The target is a PqqD family protein from Sphingomonas.

Target sequence: MPPTLSDRIVWQDVEGELVLFDLRDEKYHGLNPIASEIWRSIARGEDVDAIVDTLAACHDAPRATVAADVRAFVTQALADGLLEPDDQSR

Starting binder sequence: SKLSKAEKEFIKSLPPELLEEAIEIGKRMAEKLRTTGESPEAILEEFFEEVVKALNRLQPGRTITKKELEIIAIYVKNAIN

Co-folded model of the target and the binder:
Amino acid sequence: MPPTLSDRIVWQDVEGELVLFDLRDEKYHGLNPIASEIWRSIARGEDVDAIVDTLAACHDAPRATVAADVRAFVTQALADGLLEPDDQSR
Amino acid sequence: SKLSKAEKEFIKSLPPELLEEAIEIGKRMAEKLRTTGESPEAILEEFFEEVVKALNRLQPGRTITKKELEIIAIYVKNAIN
């Protein structure tokens, strides 16, 4: 089940890179272009496997490498509270 | 000056390259303020966003608070006088 954006996060697109602002702790987070695309895909409700497939094809990169990078982004974003786990299973 | 001792220590913790870039961003924002109808508040937020983008490039993953960005804005204002 894909994670969802925390509702306290707002963001702006700064020439292809997202700048996130966390309303709870007033911290800014910058995302590089790849992380920004992952964020946009999650915001659209896209499945993580679909994100991985798209990025691997676009960059002509091994799927396993891309999957690890996407997983690392999601894991860190969950730890930072930028994303919330999907709670539909509970 | 305007910055406390703690605020000066924060400035020293930043990459010198970030401070140089923030000054250039500040010059562009000062020009936008003079030449467009954008409010000072909108210009300041643009300054913050550009600095955050630069910080992420120079020190990936480093976060920064709004209050810390305000300290950088004061530093930059002082530097471009």

All structures and outcomes here are computed rather than measured, with each effect coming from a comparison of predicted interfaces.

The first variant changes binder leucine 69 to tyrosine, and predicted binding is reduced. Leu69 sits in helix 4 and rests against the target's Tyr28, as does the new ring. Some packing is added elsewhere, but the binder's Lys53 loses its salt bridge to the target's Glu15. A plausible reading is that the larger, more rigid side chain shifts how the binder sits, at a cost the extra packing does not repay.

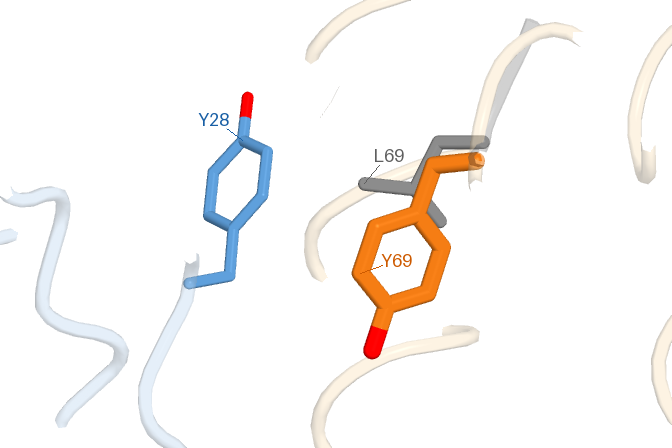
Leucine 69 to tyrosine beside the target's Tyr28, with the old side chain in gray, the new one in orange and target residues in blue. These views use one predicted model apiece and draw its polar contacts as dashes; the text counts only contacts that most of the models share.

Mutating threonine 63 to asparagine together with threonine 65 to asparagine makes predicted affinity fall sharply. Both lie in the binder loop leading into helix 4, where Thr63 leans on the target's His29 and Thr65 only grazes its Glu26 and Lys27. The variant cannot be placed reliably on the target, so there are no new contacts to read. Losing two beta-branched residues may disturb the loop's extended shape, though either mutation could be responsible.

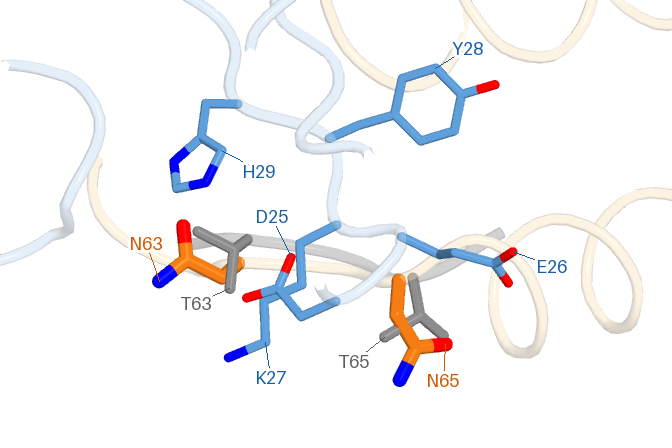
Threonine 63 to asparagine and threonine 65 to asparagine, laid onto the earlier design's pose, with target residues Asp25 through His29.

With valine 52 to alanine and asparagine 56 to tryptophan, the binder is predicted to bind far more weakly. These residues are one turn apart on helix 3. Val52 nestles against the target's Val19 and Tyr28, while Asn56 lies on the target's Gly30 and hydrogen bonds to its backbone. The pair trims a hydrophobic contact and puts a bulky ring where a small amide was, and no dependable binding mode emerges.

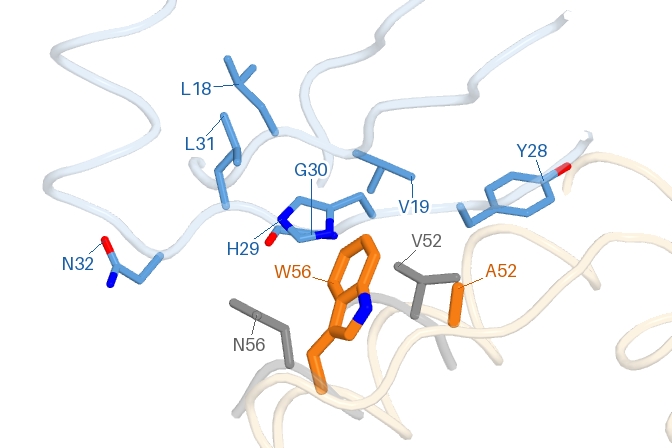
Valine 52 to alanine and asparagine 56 to tryptophan, near target residues including Val19, Tyr28 and Gly30.

Combining phenylalanine 48 to alanine with isoleucine 64 to leucine is expected to hurt. Phe48, on helix 3, packs against the target's Tyr28, which alanine can hardly reach. In the binder's loop, Leu64 keeps the backbone hydrogen bond that Ile64 makes to that same tyrosine. The lost ring is the more visible change, but this variant cannot separate it from a subtler effect on the loop.

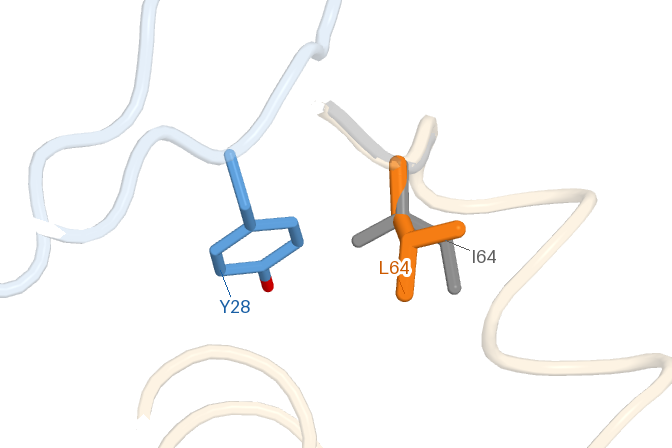
Isoleucine 64 to leucine, shown with the target's Tyr28.

Asparagine 56 to tryptophan on its own greatly reduces predicted binding. Again the complex has no trustworthy pose, so this mutation is damaging enough without any change at the binder's Val52. Glycine has no side chain, which leaves the target's backbone at Gly30 open to a short polar partner. Tryptophan probably cannot fit there in a way that reproduces the asparagine's hydrogen bond.

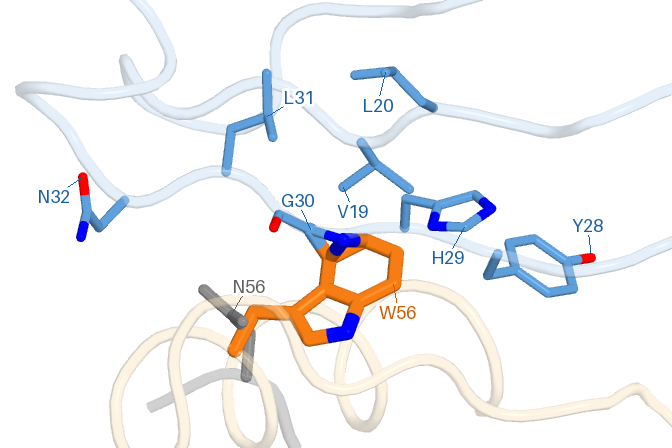
Asparagine 56 to tryptophan, with the target's Gly30 and surrounding residues including Val19, His29 and Leu31.

Predicted affinity also drops steeply for asparagine 56 to glycine paired with leucine 69 to asparagine. Glycine removes the amide that bonds to the target's Gly30 and tends to loosen a helix, while asparagine replaces a hydrophobic neighbor of the target's Tyr28 with a polar one. The binder finds no convincing placement. Both changes are plausible causes, and their shares are unknown.

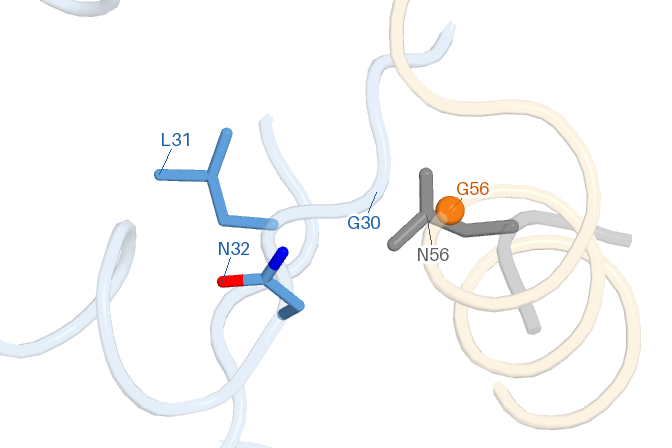
Asparagine 56 to glycine, next to the target's Gly30, Leu31 and Asn32.

The variant carrying glutamate 45 to serine and lysine 53 to arginine is predicted to bind more weakly. Both are on helix 3. Ser45 gives up the hydrogen bond from Glu45 to the target's Tyr28. Arg53 still lies across the target's Val14 and Glu17, keeps the salt bridge to Glu15 and adds one to Glu17, but it lacks the lysine's hydrogen bond to the Val14 backbone. Extra charge pairing is not enough here, perhaps because exposed salt bridges have to compete with water.

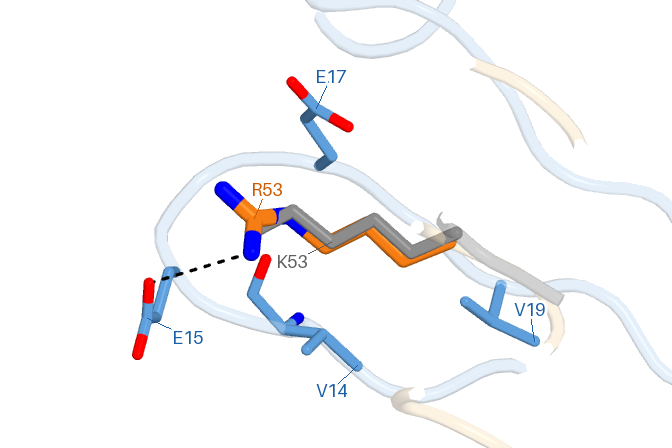
Lysine 53 to arginine, with the target's Val14, Glu15, Glu17 and Val19.

Changing phenylalanine 48 to tryptophan is expected to hurt a great deal. The phenyl ring's contact with the target's Tyr28 gives way to a model with no well-defined docking at all. Although the swap keeps an aromatic residue, the broad, rigid indole may not fit the space between the binder's helices and that tyrosine.

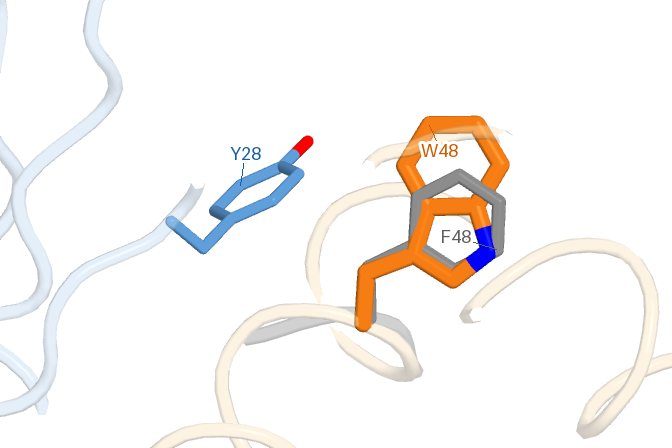
Phenylalanine 48 to tryptophan, beside the target's Tyr28.

Isoleucine 64 to methionine leaves predicted binding essentially unchanged. This loop residue holds the target's Tyr28 through a hydrogen bond between the two backbones, and methionine keeps it, just as leucine does. Since the bond does not involve the side chain, some freedom among similarly sized hydrophobic residues makes sense.

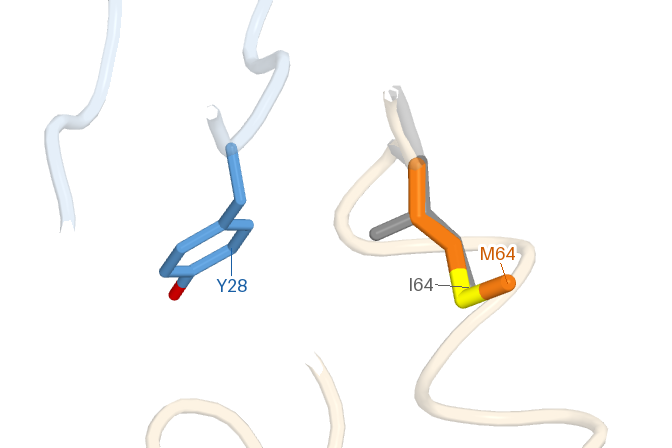
Isoleucine 64 to methionine, next to the target's Tyr28.

When asparagine 56 to arginine is combined with threonine 63 to lysine, predicted affinity falls a long way. Compact residues that meet the target's Gly30 and His29 become long, positively charged ones, and the position of the binder becomes uncertain. The lysine may contribute, but the result fits the idea that position 56 needs a short side chain able to bond to the target's backbone.

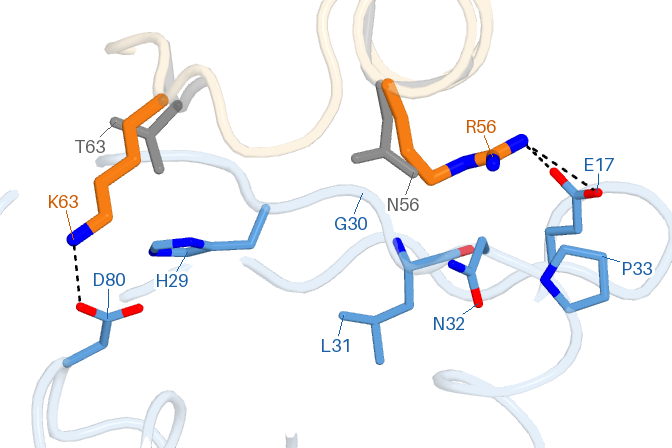
Asparagine 56 to arginine and threonine 63 to lysine, near target residues including Glu17, His29, Gly30 and Asn32.

Glutamate 45 to proline makes no real difference to predicted binding. The hydrogen bond to the target's Tyr28 disappears, and Pro45 has no consistent contact with the target. Elsewhere, the binder's Lys66 gains packing against the target's Glu26, and the binder's Glu50 is no longer close to the target's Glu15. Those shifts may offset a small loss, but the Glu45 hydrogen bond looks dispensable.

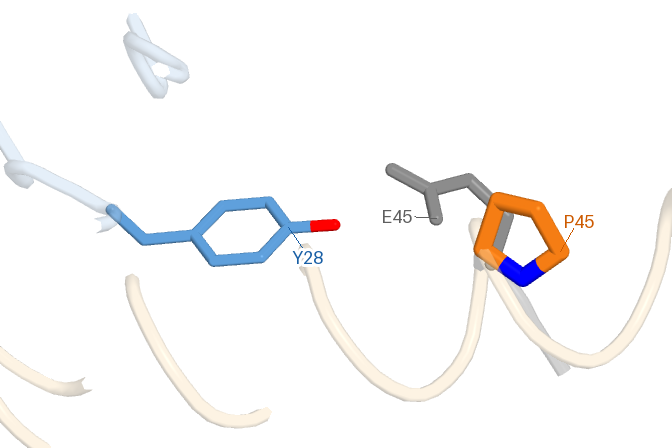
Glutamate 45 to proline, shown with the target's Tyr28.

Glutamate 50 to aspartate plus lysine 66 to glycine gives a binder predicted to bind much more weakly, with no credible pose. Glu50 on helix 3 sits near the target's Glu15, and aspartate retains that unfavorable negative charge. Lys66, at the start of helix 4, makes a backbone hydrogen bond with the target's Glu26. Glycine could make it too, but may leave the segment too flexible. Both replacements are also poorer helix formers, so neither can be singled out.

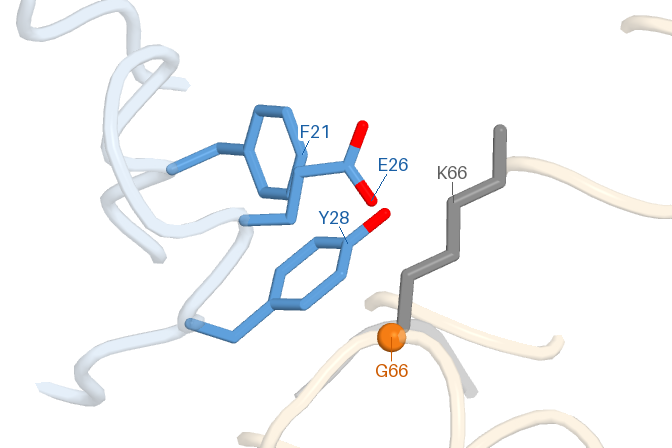
Lysine 66 to glycine, laid onto the earlier design's pose, with the target's Phe21, Glu26 and Tyr28.

With glutamate 50 to lysine and threonine 63 to proline, predicted binding is improved, and this variant replaces the starting sequence as the best design so far. Lys50 turns the like-charge encounter with the target's Glu15 into a salt bridge. Pro63 only brushes the target's Lys27, Tyr28 and His29, but the binder's Thr65 now packs against Lys27. The charge reversal is an appealing explanation, and proline may also stiffen the loop in a useful shape, so the credit stays with the pair.

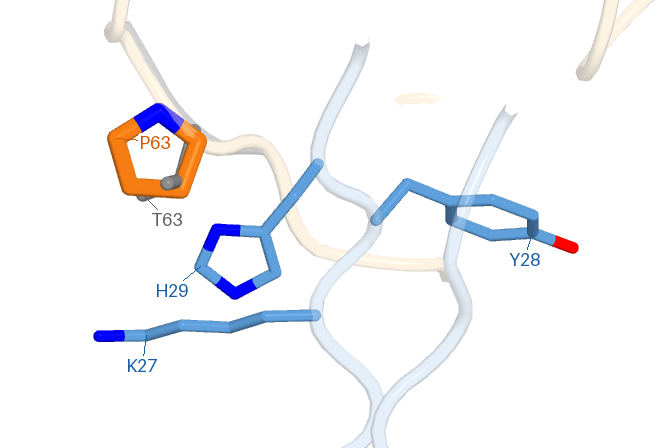
Threonine 63 to proline, alongside the target's Lys27, Tyr28 and His29.

On that background, glutamate 45 to isoleucine with arginine 57 to lysine makes predicted affinity rise again, and both mutations are carried forward. Ile45 drops the hydrogen bond to the target's Tyr28 without forming a lasting contact of its own. Position 57, also on helix 3, has no stable contact with the target before or after. The only gain is packing of the binder's Lys66 on the target's Glu26, which also appears in the neutral Pro45 variant, so the contacts do not explain the improvement.

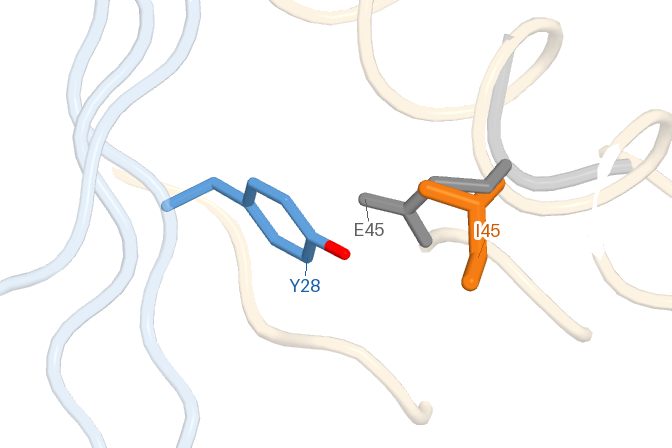
Glutamate 45 to isoleucine, shown with the target's Tyr28.

Adding lysine 53 to leucine is expected to help, and the result becomes the best design so far. The lysine's salt bridge to the target's Glu15 and its hydrogen bond to the Val14 backbone both go. Leucine keeps the packing on the target's Val14 and Glu17 and extends it to Val19, while the binder's Glu49 gains contact with both valines and Pro63 settles against the target's His29. This patch of strand appears to reward hydrophobic coverage more than charge, at least when the binder's Lys50 is already pairing with Glu15.

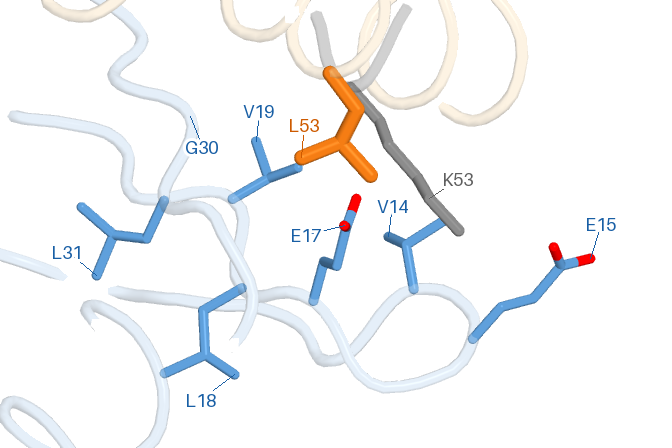
Lysine 53 to leucine, among target residues including Val14, Glu15, Glu17 and Val19.

Predicted binding stays about level with the best design so far for phenylalanine 48 to arginine together with glutamate 49 to glutamine, and neither is kept. Arg48 loses the packing on the target's Tyr28. Where Glu49 touches the target's Gln12, Val14 and Val19, Gln49 touches only Val14. The contacts do not show why these losses cost so little, but they suggest that an aromatic ring at position 48 is not essential in this background.

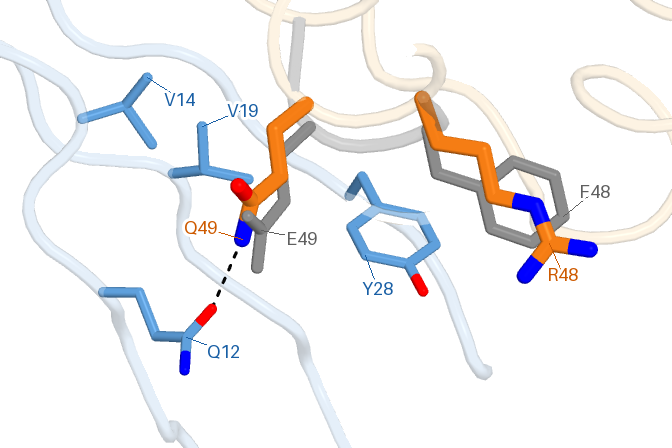
Phenylalanine 48 to arginine and glutamate 49 to glutamine, with the target's Gln12, Val14, Val19 and Tyr28.

Leucine 53 to alanine causes a large fall in predicted affinity. A methyl group cannot span the target's Val14, Glu17 and Val19 as leucine does, and the binder no longer docks with any certainty. Alanine suits helices well, so lost packing is the likelier cause. It also suggests that leucine's advantage comes from the surface it covers and not simply from removing the lysine's charge.

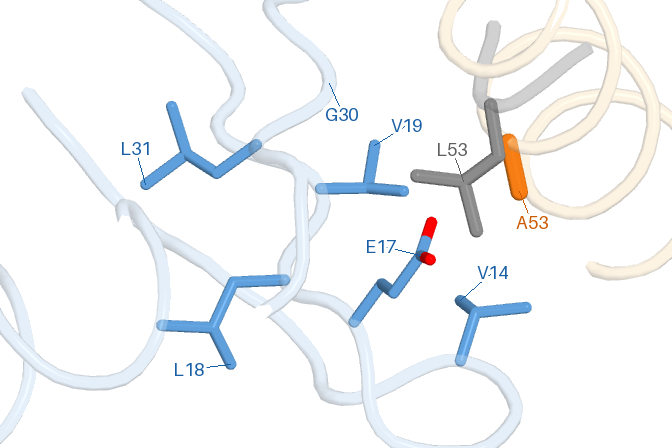
Leucine 53 to alanine, facing target residues including Val14, Glu17 and Val19.

The best design overall carries glutamate 45 to isoleucine, glutamate 50 to lysine, lysine 53 to leucine, arginine 57 to lysine and threonine 63 to proline. Its interface is modelled with confidence, and it is predicted to bind far more tightly than the starting design.

Final binder sequence: SKLSKAEKEFIKSLPPELLEEAIEIGKRMAEKLRTTGESPEAILIEFFEKVVLALNKLQPGRPITKKELEIIAIYVKNAIN

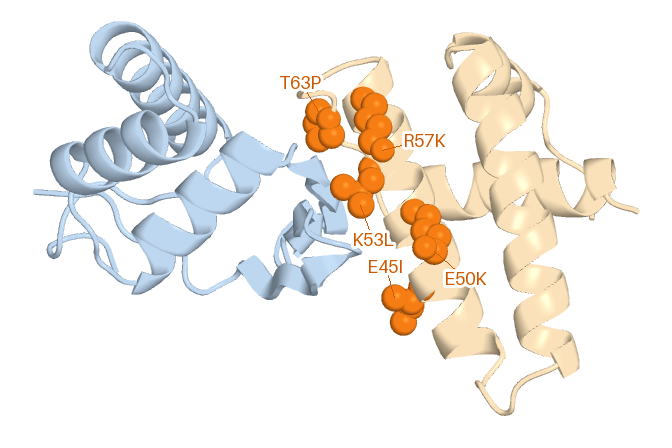
The whole final complex, with the target in pale blue, the binder in pale orange and the side chains that differ from the start as orange spheres.

For this target, the predictions favor a binder that covers the exposed strand surface around Val14, Val19 and Tyr28 with well-fitted hydrophobic side chains. On the binder, that means leucine at 53, supported by Val52, Leu69 and Phe48, although the last can be exchanged for arginine alongside Gln49. Asparagine is favored at binder position 56, where it bonds to the backbone of the target's Gly30, and every variant that replaces it fares much worse. The binder's residues 64 and 66 make backbone hydrogen bonds to the target's Tyr28 and Glu26, with isoleucine or methionine acceptable at 64. Lysine at binder position 50, opposite the target's Glu15, and proline at 63 are favored as a pair, while position 45 needs no direct contact.

The predictions argue against tryptophan at binder positions 48 or 56, tyrosine at 69 and alanine at 53. Less certainly, since the evidence comes from paired mutations, they also argue against a negative charge facing the target's Glu15 and against glycine at binder positions 56 or 66.